# Side-chain changes in a nanobody modelled against a bacterial DUF503 family protein

A phenylalanine stood out on the target, a bacterial DUF503 family protein, as the only aromatic residue of the site. It lay on a helix lined with acidic side chains, beside a strand that offered backbone hydrogen bonds and a pair of arginines. All structures and binding outcomes described here came from computation, and none was measured.

Target sequence: MDDIRVTTGMLVLDLRLPHATSLKERRQELRSLLDRLRRLEFAAAQVGPADLQQRAFVAVSTVSGAPAQLEERLDQAEALAFGTAFEVSVLRRETGVWSGPSAW

Starting nanobody: EVQLVESGGGLVQAGGSLRLSCAASGFTVSSYPMYWYRQAPGKQRVVVASISKSGTPVYSNSVKGRFTISRDNAKNTVYLQMNSLKPEDTAVYYCARQGDPGSDVSDHWGQGTQVTVSS

The two are predicted to dock like this:
């Protein structure tokens, strides 16, 4: 039984706002999503091509000591994204576990 | 081998209902997040609903209140109950499973089932 267990999670989201009337509208919606993710203590960033009028890509990551909690956290992040005005595709959802050495 | 087979699509008038099924083999549906996507002509596939490993459903704003995702673990099948259908729901609907962690295979998809909603 290892003394240290780290569970990590990552999402990559493809977000489209096909009826946006301006780049400002898309930027505001994206900023709102990123702010909400960060307030829930996710690491979140726009990635890939910037300043597309109707599309953006977001990476989200988190860490936990418990695999079940990590899955619930990724579910929360997806729920935030699905609840926006964006049409969403989940390009990637990954989890990983690292176990460190036994006690010193 | 992982396989997903969608069924239950068809032609329906606006206001009507359809129930889609996704029969899975090669894995247990409760062991992975499962998704329903749809793709309208000339558009990209987008998520409409998901069900987590623990059974928690999540919906896109465009279908919330009208669609219900569910799962029958004994039959290894995921469902999408679609009520109050609108012409803008016309699309090919795909069932998807999350790819395995650490794999370069991102997702597993079914063949899709056509849903056409007439006005």
């Amino acid at each position: 039984m290892d003394d240290i267990r780290v569970t990590t999670g990552m999402l990559v989201l493809d977000l489209r706002l096909p009826h946006a009337t301006s780049l400002k509208e898309r930027r505001q919606e994206l900023r709102s999503l990123l702010d909400r993710l960060r307030r829930l203590e996710f690491a979140a960033a726009q990635v890939g091509p910037a300043d597309l009028q109707q599309r953006a890509f977001v990476a989200v990551s988190t860490v936990s000591g418990a695999p079940a909690q990590l899955e619930e956290r990724l579910d929360q992040a997806e729920a935030l994204a699905f609840g926006t005005a964006f049409e969403v595709s989940v390009l990637r959802r990954e989890t990983g576990v690292w176990s460190g050495p036994s006690a010193w | 081998e992982v396989q997903l087979v969608e069924s239950g699509g068809g032609l329906v008038q606006a206001g009507g209902s359809l129930r889609l099924s996704c029969a899975a083999s090669g894995f247990t549906v409760s062991s992975y997040p499962m998704y329903w996507y749809r793709q309208a002509p000339g558009k990209q596939r987008v998520v409409v609903a998901s069900i987590s490993k623990s059974g928690t459903p999540v919906y896109s704003n465009s279908v919330k209140g009208r669609f219900t995702i569910s799962r029958d673990n004994a039959k290894n099948t995921v469902y999408l109950q679609m009520n109050s259908l609108k012409p803008e729901d016309t699309a090919v609907y795909y069932c998807a499973r999350q790819g395995d962690p650490g794999s370069d295979v991102s997702d597993h998809w079914g063949q899709g089932t056509q849903v056409t909603v007439s006005s």

Residues are numbered sequentially along each chain, without an antibody scheme. In the starting model, binder Val47 and Val58 rested against that phenylalanine, Phe82, while framework residues Tyr37, Arg45, Val46 and Val47 lined the target strand from Glu87 to Val90. Among the binder's complementarity-determining regions (CDRs), CDR1 and CDR2 met the acidic helix, and CDR3 reached target Arg92 and Arg93. Each step was built on and compared with the reference, meaning the best design up to that point.

## Step 1: p.Ser50Gly, p.Tyr59Val and p.Asp104Pro

The combination of p.Ser50Gly, p.Tyr59Val and p.Asp104Pro ranked worse than the starting design, which remained the reference. In CDR2, Ser50 had grazed target Glu78 and Phe82, and Tyr59 had grazed the latter; Asp104 in CDR3 had just reached target Arg92. These marginal contacts explained little, and the variant could not be placed reliably.

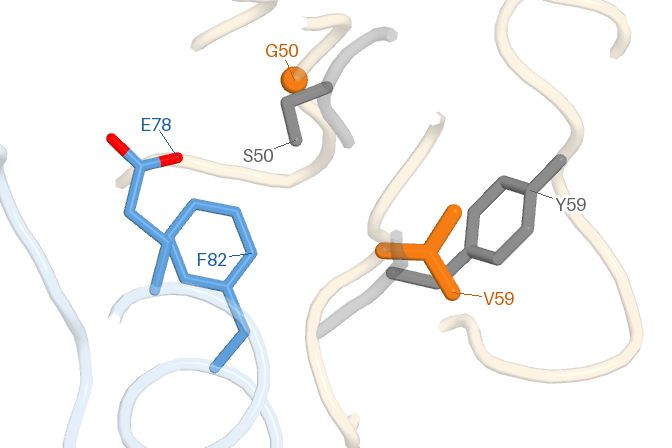
Changes p.Ser50Gly and p.Tyr59Val, with old side chains in gray, new ones in orange, and target Glu78 and Phe82 in blue. The close-ups each come from a single predicted structure, whose polar contacts are dashed; the discussion ignores those that don't recur across predictions.

## Step 2: p.Pro33Glu, p.Gln98Tyr and p.Ser103Tyr

Together, p.Pro33Glu, p.Gln98Tyr and p.Ser103Tyr were predicted to be severely damaging and were dropped. In CDR3, Gln98 had lain against target Arg93 and hydrogen-bonded to its backbone, while the backbone of Ser103 had bonded to target Arg92. No dependable pose emerged, but two aromatic rings may have crowded this strand. Glutamate at CDR1 position 33 also brought negative charge toward the acidic helix.

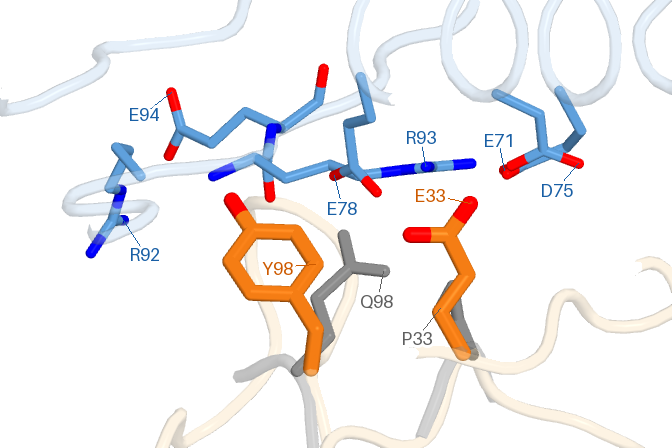
Changes p.Gln98Tyr and p.Pro33Glu, overlaid on the earlier pose near target Asp75, Glu78 and Arg93.

## Step 3: p.Tyr35His, p.Gln98Trp and p.Gly102Asn

With p.Tyr35His, p.Gln98Trp and p.Gly102Asn, the design underperformed greatly in silico and was set aside. Tyr35 in CDR1 had leaned on target Glu78 and hydrogen-bonded to it, whereas Gly102 in CDR3 had only brushed target Glu94. The new arrangement was uncertain; histidine may have been too short to keep the bond, and tryptophan too bulky beside target Arg93.

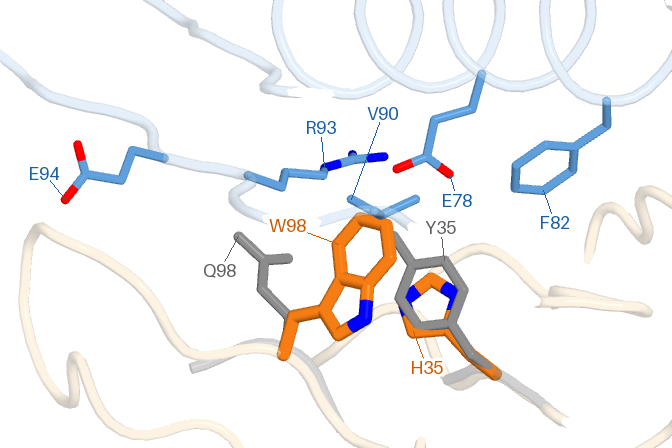
Changes p.Gln98Trp and p.Tyr35His, superimposed on the earlier pose with target Glu78, Phe82 and Arg93.

## Step 4: p.Pro33Lys, p.Lys53Arg and p.Gln98Leu

The variant carrying p.Pro33Lys, p.Lys53Arg and p.Gln98Leu was far inferior by the score and was not kept. Binder Pro33 had scarcely met target Arg93, and Lys53 in CDR2 had formed a salt bridge with target Glu71. Arginine preserved that charge, but leucine could not supply the side-chain hydrogen bond of Gln98. Without a trustworthy model, that loss remained only a possible cause.

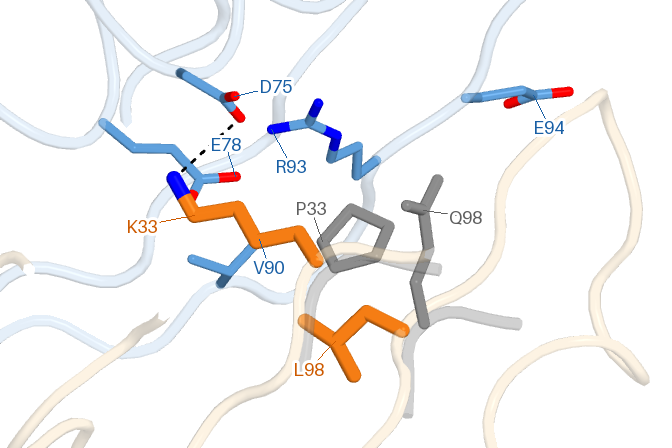
Changes p.Pro33Lys and p.Gln98Leu beside target Asp75, Glu78 and Arg93.

## Step 5: p.Pro33Trp, p.Tyr35Leu and p.Ser103Trp

Introducing p.Pro33Trp, p.Tyr35Leu and p.Ser103Trp was predicted to weaken binding sharply, so the reference stood. Leucine lacked the hydroxyl with which binder Tyr35 had engaged target Glu78, and two compact residues gave way to large indole rings. Lost polarity and crowding were both plausible, although the complex was not modelled with confidence.

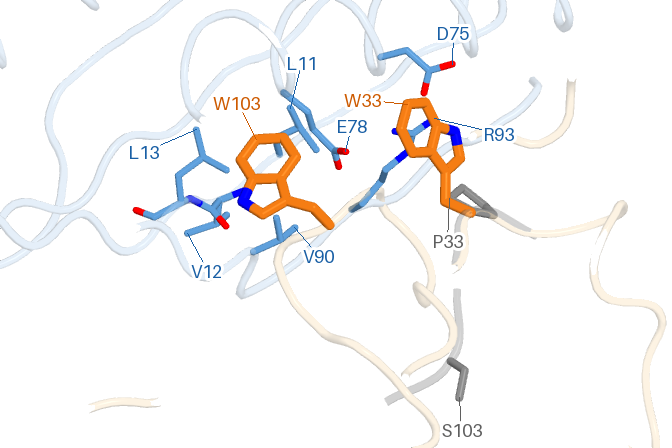
Changes p.Ser103Trp and p.Pro33Trp, laid over the earlier pose with target Leu11, Val12, Leu13, Asp75, Glu78 and Arg93.

## Step 6: p.Pro57Thr, p.Pro101Gly and p.Ser106Thr

The changes p.Pro57Thr, p.Pro101Gly and p.Ser106Thr ranked worse and were discarded. Neither Pro57 in CDR2 nor Ser106 in CDR3 had contacted the target consistently, and binder Pro101 had only skimmed target Thr95. The contacts gave no explanation, and the variant's placement was unclear. Removing two prolines may have loosened the loops.

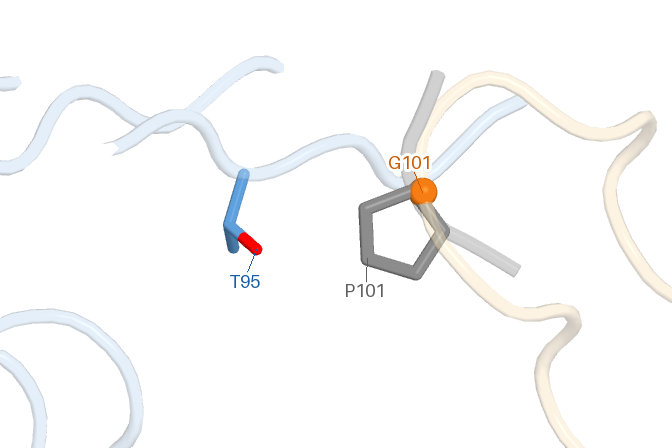
Change p.Pro101Gly next to target Thr95.

## Step 7: p.Tyr35Arg, p.Ser103Lys and p.Asp104Trp

A design bearing p.Tyr35Arg, p.Ser103Lys and p.Asp104Trp underperformed heavily in silico and went no further. Arginine might have paired with target Glu78 in place of binder Tyr35, but no reliable structure supported this. CDR3 also gained a positive charge and lost a negative one near target Arg92, which could have caused repulsion.

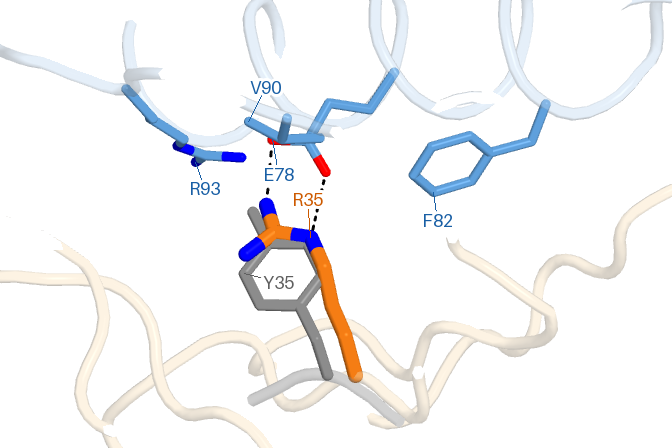
Change p.Tyr35Arg among target Glu78, Phe82, Val90 and Arg93.

## Step 8: p.Ser54Arg, p.Val58Leu and p.Ser106Leu

Combining p.Ser54Arg, p.Val58Leu and p.Ser106Leu gave a design much inferior by the score, and the reference was retained. Of the original residues, only Val58 in CDR2 had held steady contacts, nestling against target Ala79 and Phe82. The longer leucine perhaps fitted this hydrophobic patch poorly, though no secure pose was available to show it.

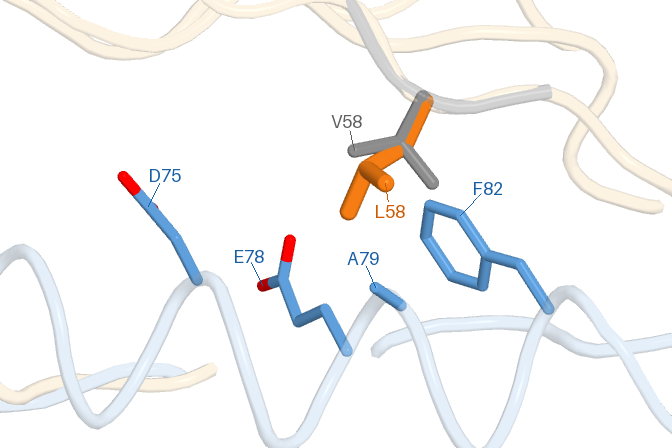
Change p.Val58Leu, overlaid on the earlier pose near target Ala79 and Phe82.

## Step 9: p.Ser52Ala, p.Thr56Arg and p.Gln98Leu

The set p.Ser52Ala, p.Thr56Arg and p.Gln98Leu was predicted to be highly damaging and was rejected. In CDR2, Ser52 had lightly touched target Asp75, and Thr56 had lacked a stable partner. The new geometry was unresolved, but as in step 4, leucine put a nonpolar group beside target Arg93, a plausible mismatch.

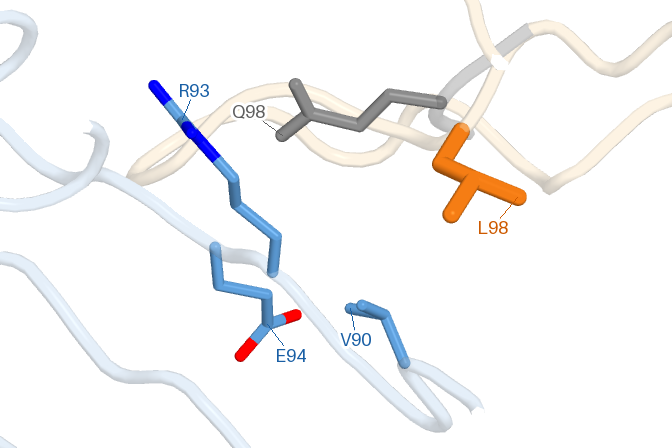
Change p.Gln98Leu, superimposed on the earlier pose with target Val90, Arg93 and Glu94.

## Step 10: p.Ser52Arg, p.Lys53Arg and p.Ser103Gln

Jointly, p.Ser52Arg, p.Lys53Arg and p.Ser103Gln were predicted to weaken binding and were not adopted. The arginines complemented target Asp75 and Glu71 in charge, yet yielded no convincing complex. Their bulk, or the longer glutamine where binder Ser103 had bonded to target Arg92, may have outweighed any attraction.

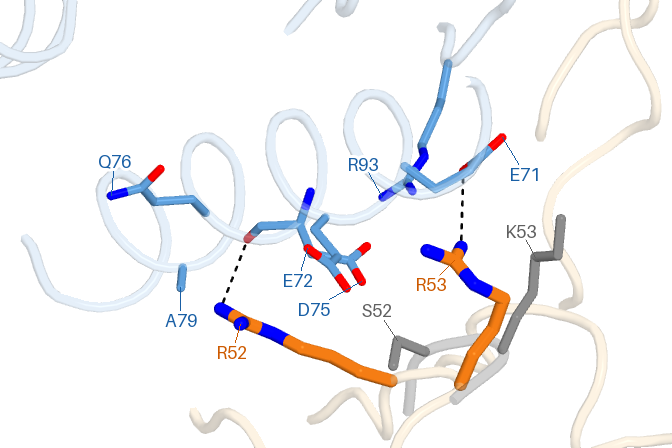
Changes p.Ser52Arg and p.Lys53Arg with target Glu71, Glu72 and Asp75.

## Step 11: p.Ser52Gly, p.Lys53Glu and p.Tyr59His

After p.Ser52Gly, p.Lys53Glu and p.Tyr59His, the design ranked far worse, leaving the reference in place. Binder Ser52 and Tyr59 had made only glancing contacts, whereas Lys53 had paired with target Glu71. Reversing that charge probably turned attraction into repulsion, although the variant could not be positioned with certainty.

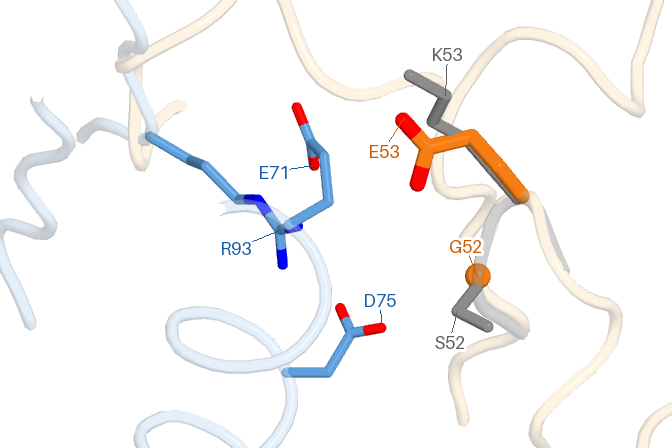
Changes p.Lys53Glu and p.Ser52Gly, laid over the earlier pose near target Glu71, Asp75 and Arg93.

## Step 12: p.Tyr35Asn, p.Ser52His and p.Lys53Arg

The variant with p.Tyr35Asn, p.Ser52His and p.Lys53Arg was far inferior by the score, so the starting design was still the reference. Asparagine, though polar, lacked the reach and ring surface that binder Tyr35 had offered target Glu78. That deficit or the larger CDR2 side chains may have mattered; no firm pose distinguished them.

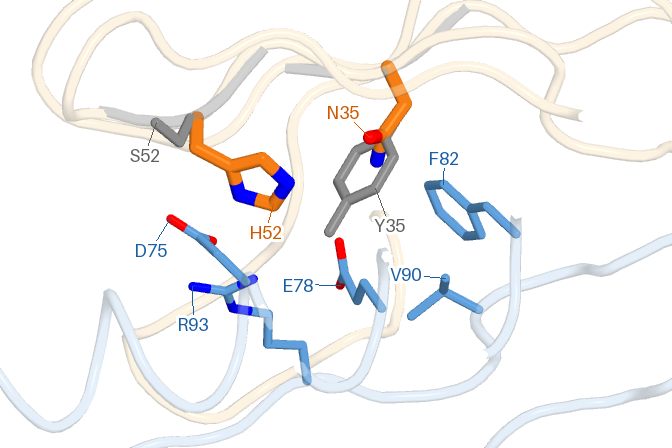
Changes p.Tyr35Asn and p.Ser52His, overlaid on the earlier pose with target Asp75, Glu78 and Phe82.

## Step 13: p.Pro33Lys, p.Asp100Ser and p.Gly102Val

With p.Pro33Lys, p.Asp100Ser and p.Gly102Val, the design outperformed the reference in silico, and all three changes were carried forward. Where binder Pro33 had only grazed target Arg93, Lys33 lay against target Asp75 and formed salt bridges with both Asp75 and Glu78, despite the nearby positive charge of Arg93. In CDR3, Ser100 gained a faint contact with target Arg93, and position 102 lost its faint contact with target Glu94.

The salt bridges were the likeliest source of the gain, although the lysine was not tested alone. Its presence in step 4 suggested that the accompanying changes had caused the loss there.

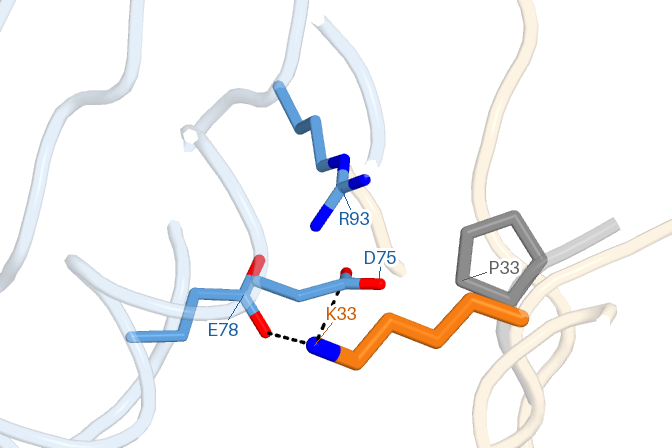
Change p.Pro33Lys with target Asp75, Glu78 and Arg93.

## Step 14: p.Tyr59Val, p.Gln98Asp and p.Ser103Asp

Adding p.Tyr59Val, p.Gln98Asp and p.Ser103Asp was predicted to strengthen binding greatly, and this design became the reference. Binder Gln98 had by then merely rested against target Arg93; Asp98 kept that contact and added a salt bridge, although it approached the like charge of target Glu71. Binder Ser103 had skimmed target Arg93, whereas Asp103 settled against target Leu91. Binder Val59, like the tyrosine before it, hardly reached target Phe82.

A short acidic residue at position 98 plausibly suited the arginine better than the neutral side chains tried there, but the gain belonged to the three changes together.

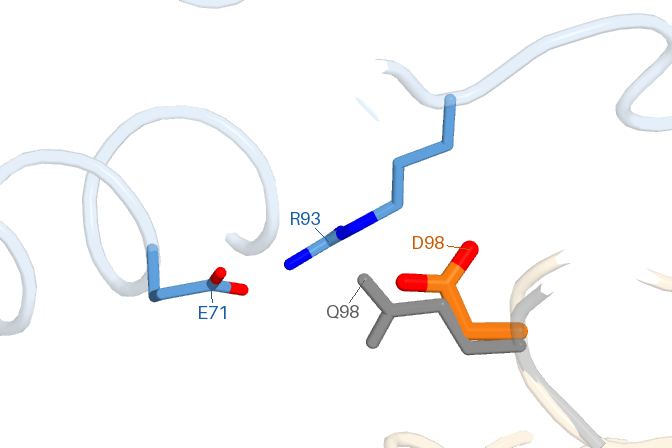
Change p.Gln98Asp with target Glu71 and Arg93.

## Step 15: p.Tyr35Asp, p.Ser52Asp and p.Asp98Asn

The changes p.Tyr35Asp, p.Ser52Asp and p.Asp98Asn ranked far worse and were abandoned. Asparagine kept the size of binder Asp98 but removed the charge that had paired with target Arg93. The new aspartates occupied positions facing target Glu78 and Asp75, probably inviting repulsion. The model was too uncertain to confirm either effect.

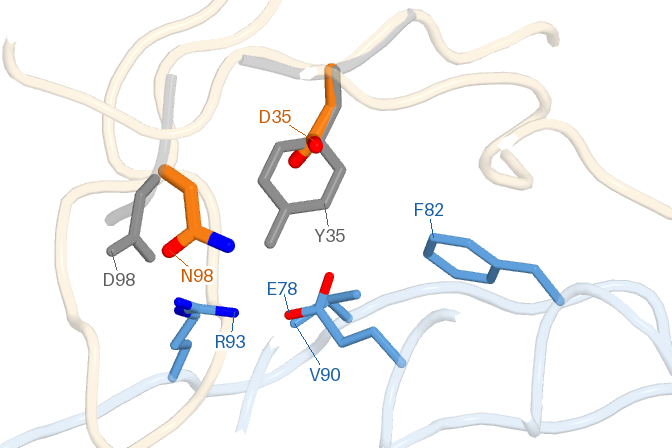
Changes p.Tyr35Asp and p.Asp98Asn, superimposed on the earlier pose near target Glu78, Phe82 and Arg93.

## Step 16: p.Lys33Pro, p.Asp98Gln and p.Val102Gly

The reversions p.Lys33Pro, p.Asp98Gln and p.Val102Gly were predicted to be very damaging, and the reference held. Binder Pro33 only brushed target Glu71 and Arg93, giving up the bridges to Asp75 and Glu78. Binder Gln98 still lay against target Arg93 but could not pair with its charge, and position 102 exchanged one set of slight contacts for another. The lost salt bridges offered the simplest explanation.

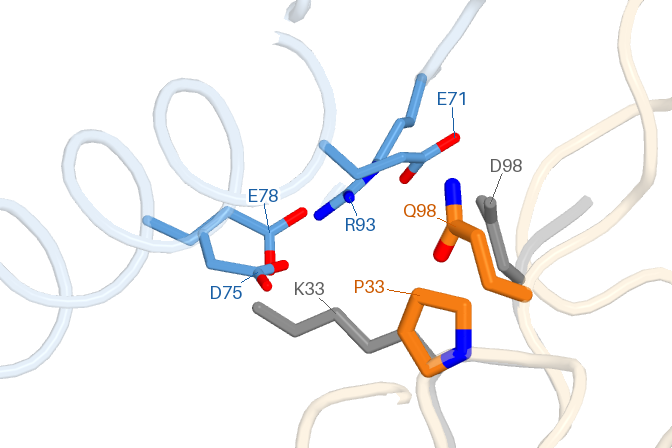
Changes p.Lys33Pro and p.Asp98Gln beside target Glu71, Asp75, Glu78 and Arg93.

## Step 17: p.Lys33Pro, p.Val59Tyr and p.Asp98Gln

Applied together, p.Lys33Pro, p.Val59Tyr and p.Asp98Gln underperformed by a wide margin in silico and were not retained. Binder Pro33 rested on target Arg93, and Gln98 hydrogen-bonded to the backbone of target Val90, apparently without compensating for the missing salt bridges. Position 59 stayed at the fringe of target Phe82. As in step 16, the result implicated positions 33 and 98 without separating them.

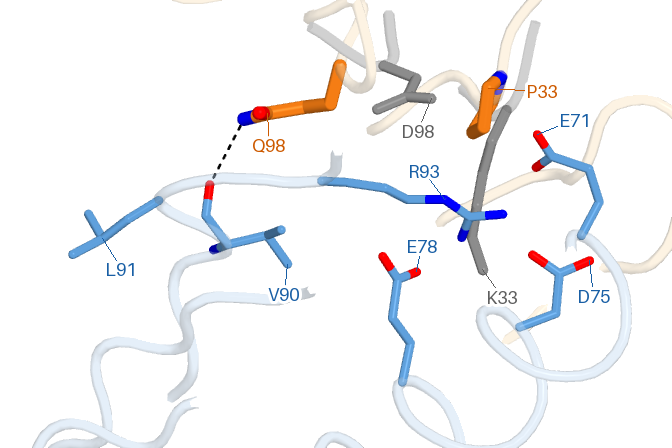
Changes p.Lys33Pro and p.Asp98Gln among target Asp75, Glu78, Val90 and Arg93.

## The resulting design

The best design overall came from step 14. It ranked far better than the start, had a confidently predicted interface, and carried p.Pro33Lys, p.Tyr59Val, p.Gln98Asp, p.Asp100Ser, p.Gly102Val and p.Ser103Asp.

Final nanobody: EVQLVESGGGLVQAGGSLRLSCAASGFTVSSYKMYWYRQAPGKQRVVVASISKSGTPVVSNSVKGRFTISRDNAKNTVYLQMNSLKPEDTAVYYCARDGSPVDDVSDHWGQGTQVTVSS

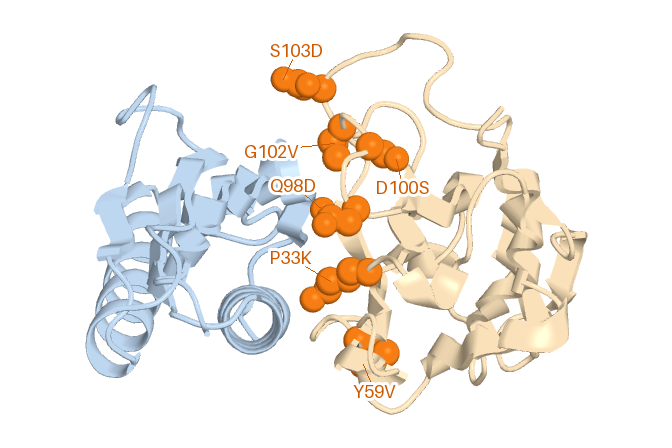
The whole final complex, with the target in pale blue, the binder in pale orange, and side chains that differ from the start as orange spheres.

## What the target asked of a binder

The predictions favored precisely placed charges around a conserved set of contacts. Binder Val47 and Val58 supplied compact hydrophobic surfaces for target Phe82, while Tyr37, Arg45 and Val47 hydrogen-bonded along the target strand. The framework positions were never varied, so their importance rested on the models alone.

Facing the acidic helix, the favored binder had lysine at position 33 for target Asp75 and Glu78, tyrosine at 35 for target Glu78, and lysine at 53 for target Glu71. Facing the strand, it had aspartate at 98 for target Arg93 and another at 103 against target Leu91.

Because changes always came in groups, the cautions were inferences. The predictions disfavored designs that put acidic residues opposite the helix, replaced binder Tyr35 or Lys53, enlarged Val58, or carried bulky side chains at 98 and 103. They also strongly disfavored giving up the salt bridges of Lys33 and Asp98 together.